Engineer: The target is an ester cyclase from Dehalococcoidia.

Target sequence: MSLEENKKLVADFFNAMKVADLETLDKITTDDFAFKPMIGEGGLKKEAFMKMIGGVLGAFSDHTNRIDDIVAEGDKVSVRMTVTGVHTGQWGKFAPTGKSFKIAECFFLRIENGRIAEYMGIKDALGQYQQLGILPPNDEIG

Starting minibinder: MAVIDDVDSPFFKKIYPLAQKIIKDPKSKEAEKAAKEIRKLAKEYAKEEKGTNKALLENALSQDDDYQSAELLLVVLFGNDLFVNAFTFFAQ

Folding the sequences together gives this model.
Amino acid sequence: MSLEENKKLVADFFNAMKVADLETLDKITTDDFAFKPMIGEGGLKKEAFMKMIGGVLGAFSDHTNRIDDIVAEGDKVSVRMTVTGVHTGQWGKFAPTGKSFKIAECFFLRIENGRIAEYMGIKDALGQYQQLGILPPNDEIG
Amino acid sequence: MAVIDDVDSPFFKKIYPLAQKIIKDPKSKEAEKAAKEIRKLAKEYAKEEKGTNKALLENALSQDDDYQSAELLLVVLFGNDLFVNAFTFFAQ
């Protein structure tokens, strides 16, 4: 597939996640799809990943994903993204705070036979939890 | 930062399998024991930390609930890894 087709596939992937379009997510991911940590072994297979996405959208309303940069080379696509949401549902052990967040995320994805095979990335999770009031802000720490 | 940057460190080798036990079966006695052990290990690790990292670890350790504490500890320790969402979601 062309590099432009790979970029479009990845844009479709994030658009499907934004609205929990699980049918599209299933179609555009490989049977052995893995959501992987950046460091270490393991990961989530497709079913567990899709359950997690449902949980994310259950926890956060007004969720937005803005692709700020997208590049492709070989079978890899990298994305820089700005993500927002409002904490209106249960997330982990934490009841909704009603607060909003705005953070940066960056991703690496591997494409295989026109479908997403691997998904991993980084996010500003400390900033997110601080903006939600679950962890203290840096100026209250020191 | 309290981000794990060496998969061969003694601390990573102890913490990572415990986090995996929570994901595998979060309602099990094994997951509950794993959450308690994460808190114990993080408490020892925090003694050697300084500044913002130490304060964040101590804040996470101050939670009464073992799972809340363990979840916050994993956010502090793995906070730059998007995979932290898996630890959070499955810990509930």

Analyst: Every structure and binding outcome here is computed, not measured.

Engineer: What does D81M+F83Y do in round 1?

Analyst: It gives a poorer predicted binder. In this binder loop, D81 hydrogen-bonds to the backbone of target M38, while F83 rests against target F35, K36, P37, G43 and L44. Afterward the pose shifts, with M81 beside target I39 and Y83 beside G121 and I122. Either the lost bond or the displaced ring could be responsible.

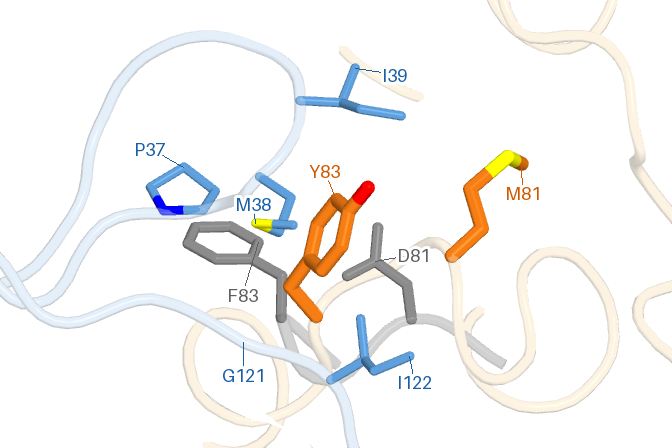
F83Y and D81M near target P37, M38, I39, G121 and I122, with the old binder overlaid on the new pose, old side chains gray, new ones orange and target residues blue. Only one of the repeated predictions is pictured each time, with dashes for its possible hydrogen bonds; the description keeps to bonds found in a majority of the models.

Engineer: Round 2 tries E71R+V75I+F89W. How does it fare?

Analyst: It is a far poorer predicted binder, with no reliable placement. In the starting design, E71 and V75 on binder helix 5 both meet target Y129, and F89 on helix 6 lies against target K51, M52, G55 and W91. Larger side chains may crowd these sites, but I can't single one out.

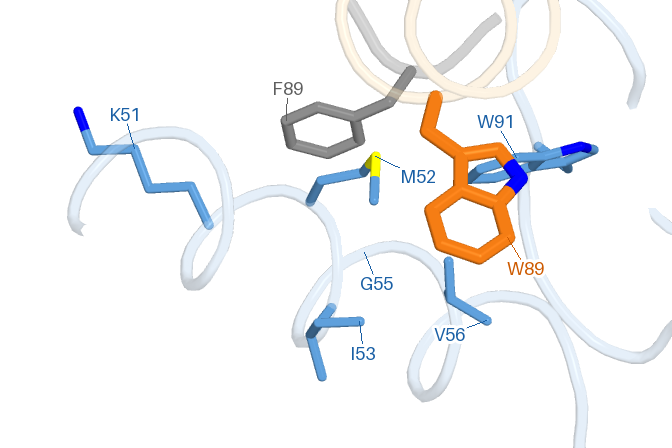
F89W overlaid on the earlier pose, near target M52, G55 and W91.

Engineer: And Y16N+E71P+L72Y in round 3?

Analyst: Also a far poorer predicted binder, lacking a dependable pose. The edits remove binder Y16's ring from target P37, take away E71's hydrogen bonds to target K93 and Y129, and enlarge L72, which nestles among target F94, Y129 and L135. Proline may also disrupt helix 5.

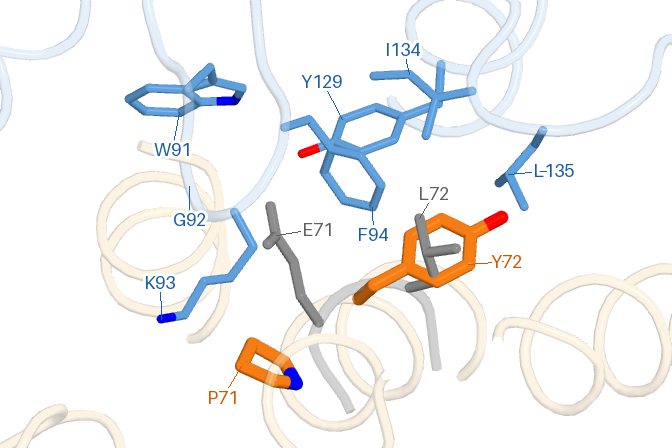
L72Y and E71P overlaid on the earlier pose, near target K93, F94, Y129 and L135.

Engineer: What comes of T52K+N59F in round 4?

Analyst: A better predicted binder, which becomes the baseline. Both edits lie on binder helix 4. K52 keeps threonine's contact with target I141 and adds N138. F59 covers target L135 as well as the P136 that asparagine touched. An aromatic ring suits that nonpolar patch, though the edits share the credit.

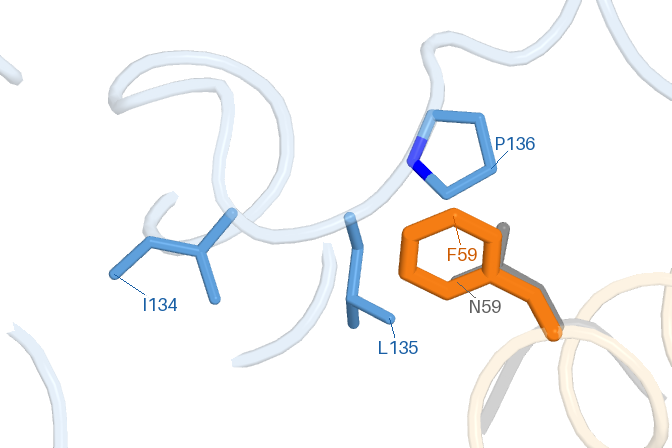
N59F beside target I134, L135 and P136.

Engineer: Where does L72V+V75A+F90Y leave round 5?

Analyst: With a far poorer predicted binder whose position is uncertain. Shortening binder L72 and V75 probably hollows out the face of helix 5 that meets target F94, A125, Y129 and L135. F90Y also adds a hydroxyl to a ring that sat against nonpolar target L44.

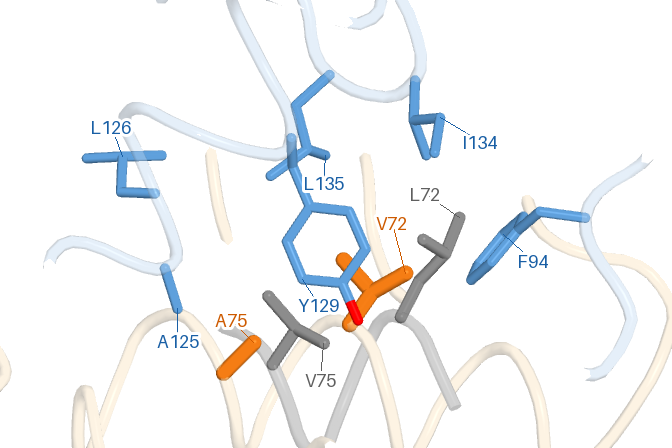
L72V and V75A with target F94, A125, Y129 and L135.

Engineer: Round 6 is I4R+E71R+L82A. What happens?

Analyst: This one is a poorer predicted binder. Loop residue L82 fills a site lined by target F35, F107, Y119 and G121 through K123, whereas alanine only grazes I122. That looks like the main loss, since binder R71 still hydrogen-bonds to target Y129, and I4 on helix 1 was marginal already.

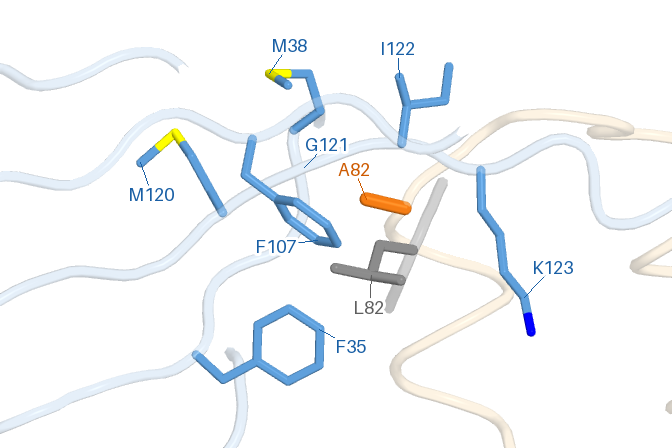
L82A near target F35, F107, G121, I122 and K123.

Engineer: How about Q68Y+L72V for round 7?

Analyst: The pair makes a far poorer predicted binder. On helix 5, both residues keep target F94, but Y68 loses K93 and V72 no longer reaches Y129. Valine is shorter than leucine and less suited to helices, which may matter, though the tyrosine could contribute too.

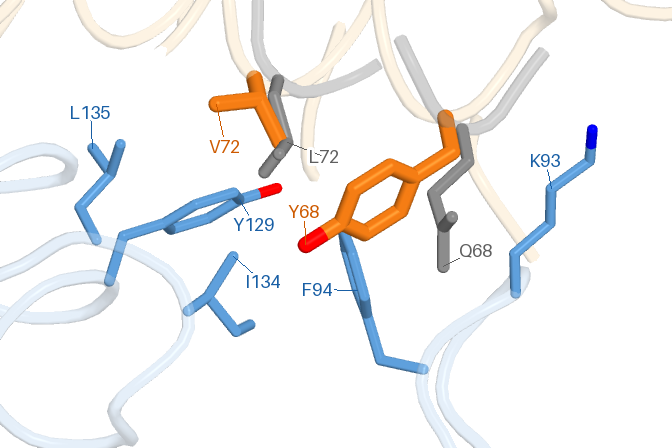
L72V and Q68Y near target K93, F94, Y129 and L135.

Engineer: What about round 8, F59L+V76A?

Analyst: A far poorer predicted binder results, and no pose can be trusted. In the baseline, binder F59 covers target L135 and P136, and V76 on helix 5 touches target L126. Both edits trim nonpolar surface, plausibly loosening neighboring contacts together.

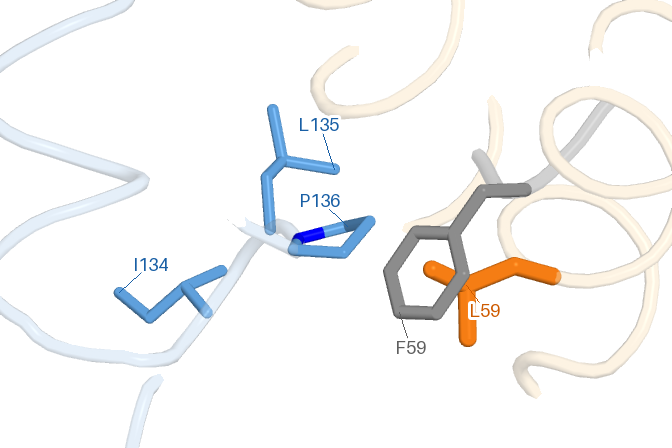
F59L with target I134, L135 and P136.

Engineer: Does D81F+T88W change anything in round 9?

Analyst: It is about as good a predicted binder as the baseline, which stays. The pose shifts, and binder F81 trades the backbone bond with target M38 for contact with I39. On helix 6, T88 met target W91 and Y129, while W88 lies against L44 and M52. New nonpolar contacts may offset the lost hydrogen bonds.

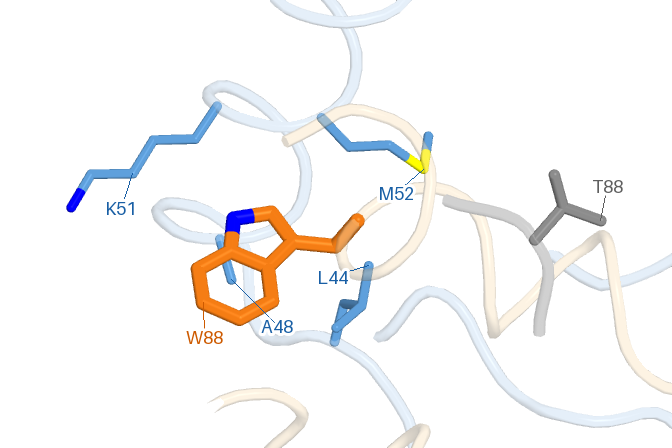
T88W near target L44 and M52, with the old binder overlaid on the new pose.

Engineer: Round 10 brings K52E+F83L+Q92S. What is the result?

Analyst: The variant is a poorer predicted binder. Binder E52 only skims target N138 and I141, where lysine made fuller contact. L83 keeps most of phenylalanine's neighbors but loses target G43, suggesting that the ring fills this site better. The binder's terminal residue contributes little contact in either form.

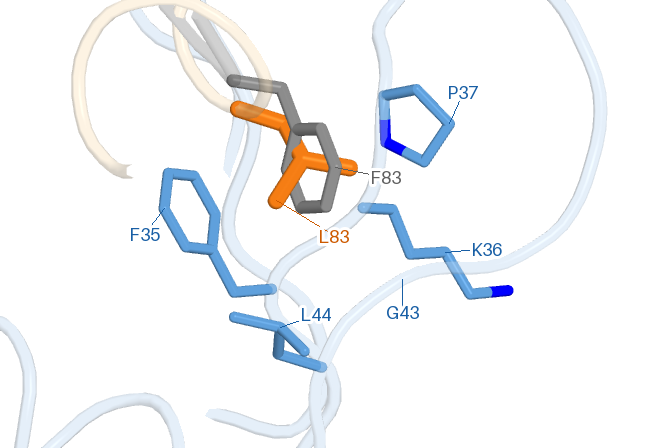
F83L among target F35, K36, P37, G43 and L44.

Engineer: And round 11, with Q68R+N80L?

Analyst: Neither a better nor a poorer predicted binder, so the baseline stands. Binder R68 preserves glutamine's contacts with target K93 and F94 and adds a hydrogen bond to the K93 backbone. In the loop, L80 loses asparagine's backbone pairing with target K123. The two effects may cancel.

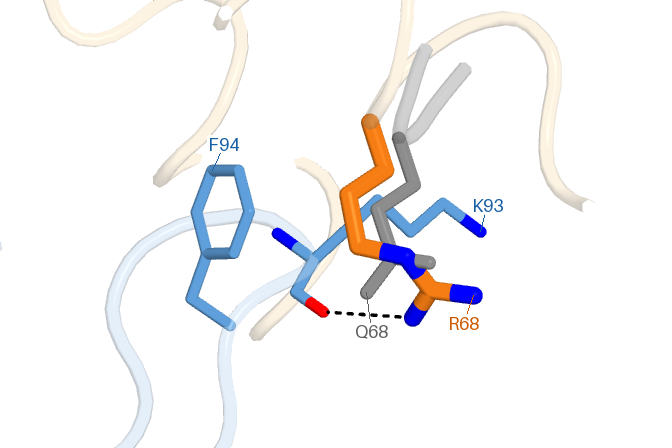
Q68R beside target K93 and F94.

Engineer: What does F59S+D81P give in round 12?

Analyst: A poorer predicted binder. The small, polar S59 keeps target P136 but gives up L135. Binder P81 leaves target P37 and M38 for I122, and the pose shifts, as it has with each replacement of D81. Aspartate may help position the loop, although the missing F59 ring could equally explain the decline.

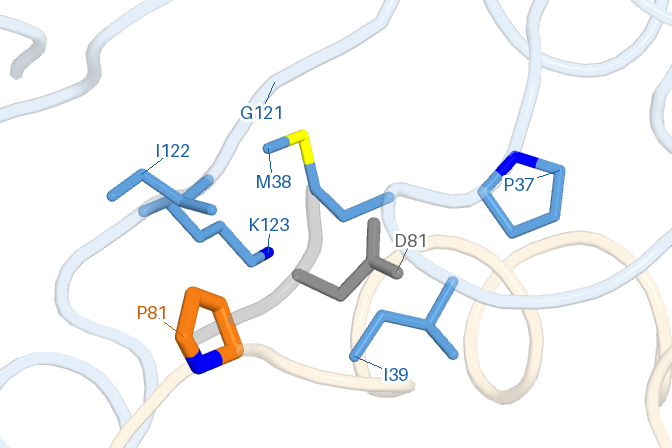
D81P near target P37, M38 and I122.

Engineer: How does round 13 go with G79A+F89Y?

Analyst: As a predicted binder it is roughly level with the baseline, and neither edit is kept. Loop residue A79 loses glycine's backbone bond to target A125. Binder Y89 retains target M52 and W91, exchanging K51 and G55 for V56. That site seems to tolerate a similar ring.

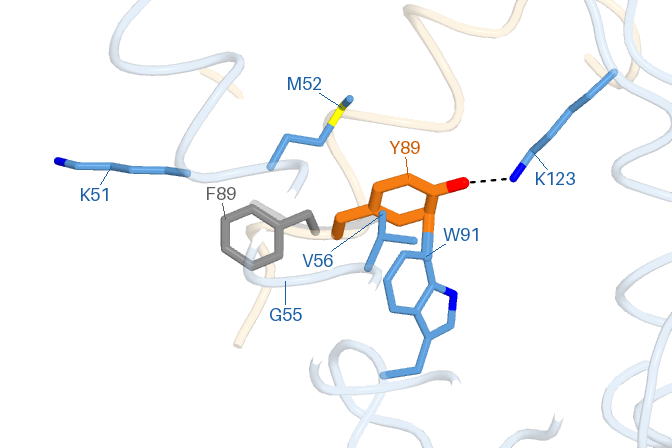
F89Y near target K51, M52, G55, V56 and W91.

Engineer: Round 14 tries G79P+L82P. What follows?

Analyst: The result is a better predicted binder and the new baseline. Binder P79 makes backbone hydrogen bonds with both target A125 and L126, and its ring rests on L126. P82 loses target Y119 and the backbone bond to G121, but keeps the rest of leucine's site, unlike the earlier alanine. The prolines may stiffen the loop in a shape that fits, though neither is tested alone.

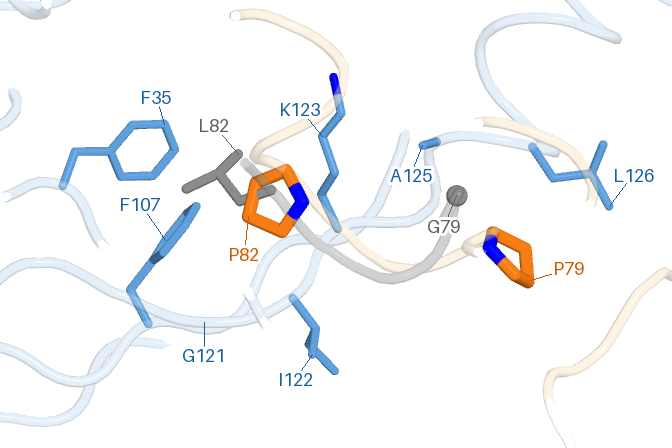
L82P and G79P along target F35, F107, G121, K123, A125 and L126.

Engineer: What is the effect of K52Q+F78V in round 15?

Analyst: It yields a poorer predicted binder, and the contacts don't really say why. Binder Q52 keeps target N138 and I141 and even gains a hydrogen bond to N138. Loop position 78 has no lasting target contact either way. Binder N80 does lose a bond to target K123, so an indirect effect is possible.

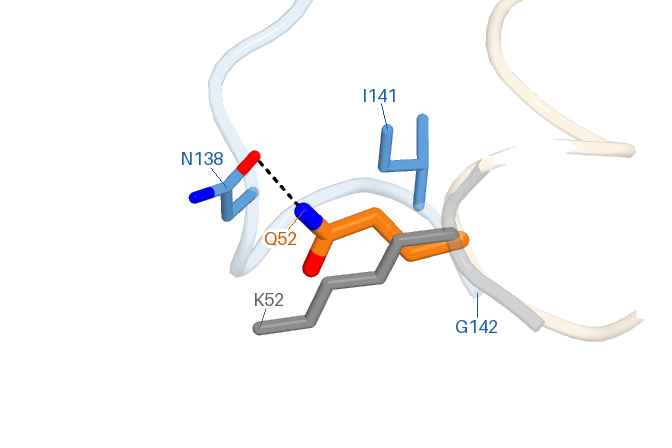
K52Q beside target N138, I141 and G142.

Engineer: And F78P+N80Q+A91V in round 16?

Analyst: That is a far poorer predicted binder. Binder Q80 loses asparagine's bonds to the target K123 backbone, and P79 comes away from target A125 and L126. Binder positions 78 and 91 have little direct contact, but consecutive prolines at 78 and 79 may distort the loop.

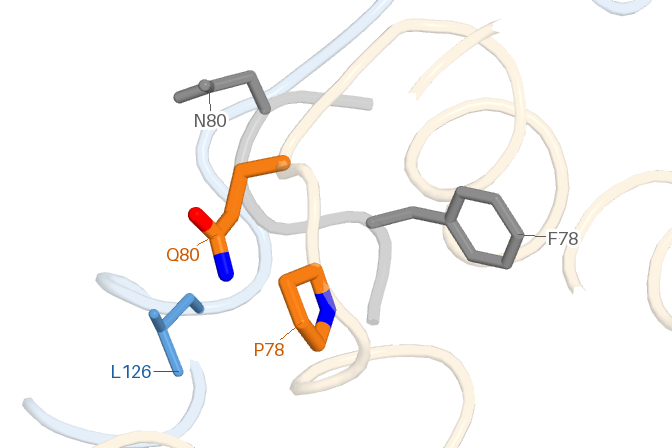
N80Q and F78P near target L126, with the old binder overlaid on the new pose.

Engineer: How does A19G+N80H+N85G turn out in round 17?

Analyst: It is a better predicted binder, and all three edits join the baseline. Binder H80 keeps the backbone pairing with target K123 and adds contact with I122. G85 gives up asparagine's bond to K123, but its backbone hydrogen-bonds to target W91 and Y129, perhaps because glycine lets the loop approach more closely. G19, on helix 2, makes no stable target contact. The individual contributions are unresolved.

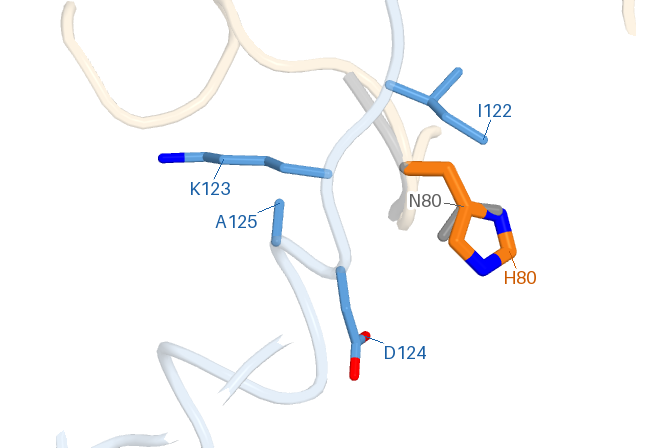
N80H beside target I122, K123, D124 and A125.

Engineer: What happens with L72V+G85N in round 18?

Analyst: We get a far poorer predicted binder. Binder V72 again falls short of target Y129. Restoring N85 recovers the bond to target K123 but forfeits glycine's bonds to W91 and Y129, so both edits pull away from the same tyrosine. Every variant carrying L72V fares far worse, although it never appears alone.

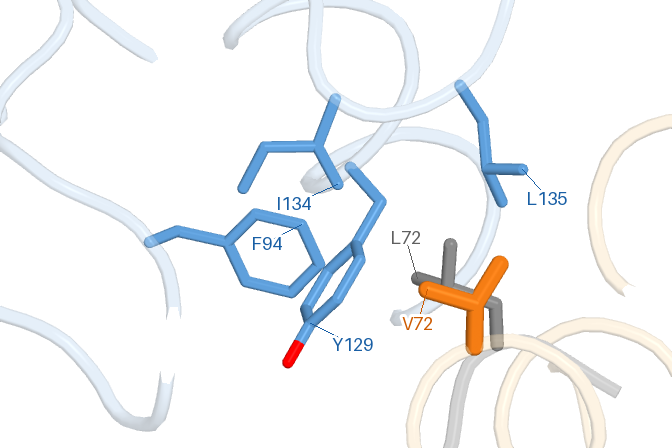
L72V near target F94, Y129, I134 and L135.

Engineer: Which design comes out best overall?

Analyst: The round 17 design, carrying A19G+T52K+N59F+G79P+N80H+L82P+N85G. It is a far better predicted binder than the start, with a confidently modelled interface.

Its sequence is: MAVIDDVDSPFFKKIYPLGQKIIKDPKSKEAEKAAKEIRKLAKEYAKEEKGKNKALLEFALSQDDDYQSAELLLVVLFPHDPFVGAFTFFAQ

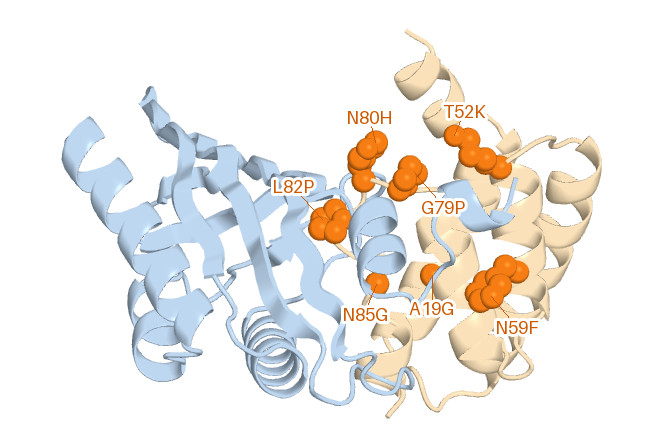
The whole final complex, with the target pale blue, the binder pale orange and side chains that differ from the start as orange spheres.

Engineer: What does this target want from a binder?

Analyst: The predictions favor broad nonpolar contact over target F94, L126, Y129, L135 and P136, supplied by binder L56, F59, L72 and V75. Around it sit polar partners: binder K52 by target N138, D65 in a salt bridge with target K93, glutamine or arginine at 68 beside that same lysine, and E71 bonded to target Y129.

In the binder loop, they favor P79 and H80 pairing with the target backbone at A125, L126 and K123, P82 against target F35, and a glycine at 85 whose backbone can reach target W91 and Y129. Aromatic rings complete the interface, with binder F83 against target F35 through P37, F89 against M52 and W91, and F90 against L44.

They disfavor shrinking binder F59, L72 or V75, cutting position 82 to alanine, and placing proline at 71 or 78. Because the edits come in groups, these are inferences about single positions, and whether any design really binds remains unknown.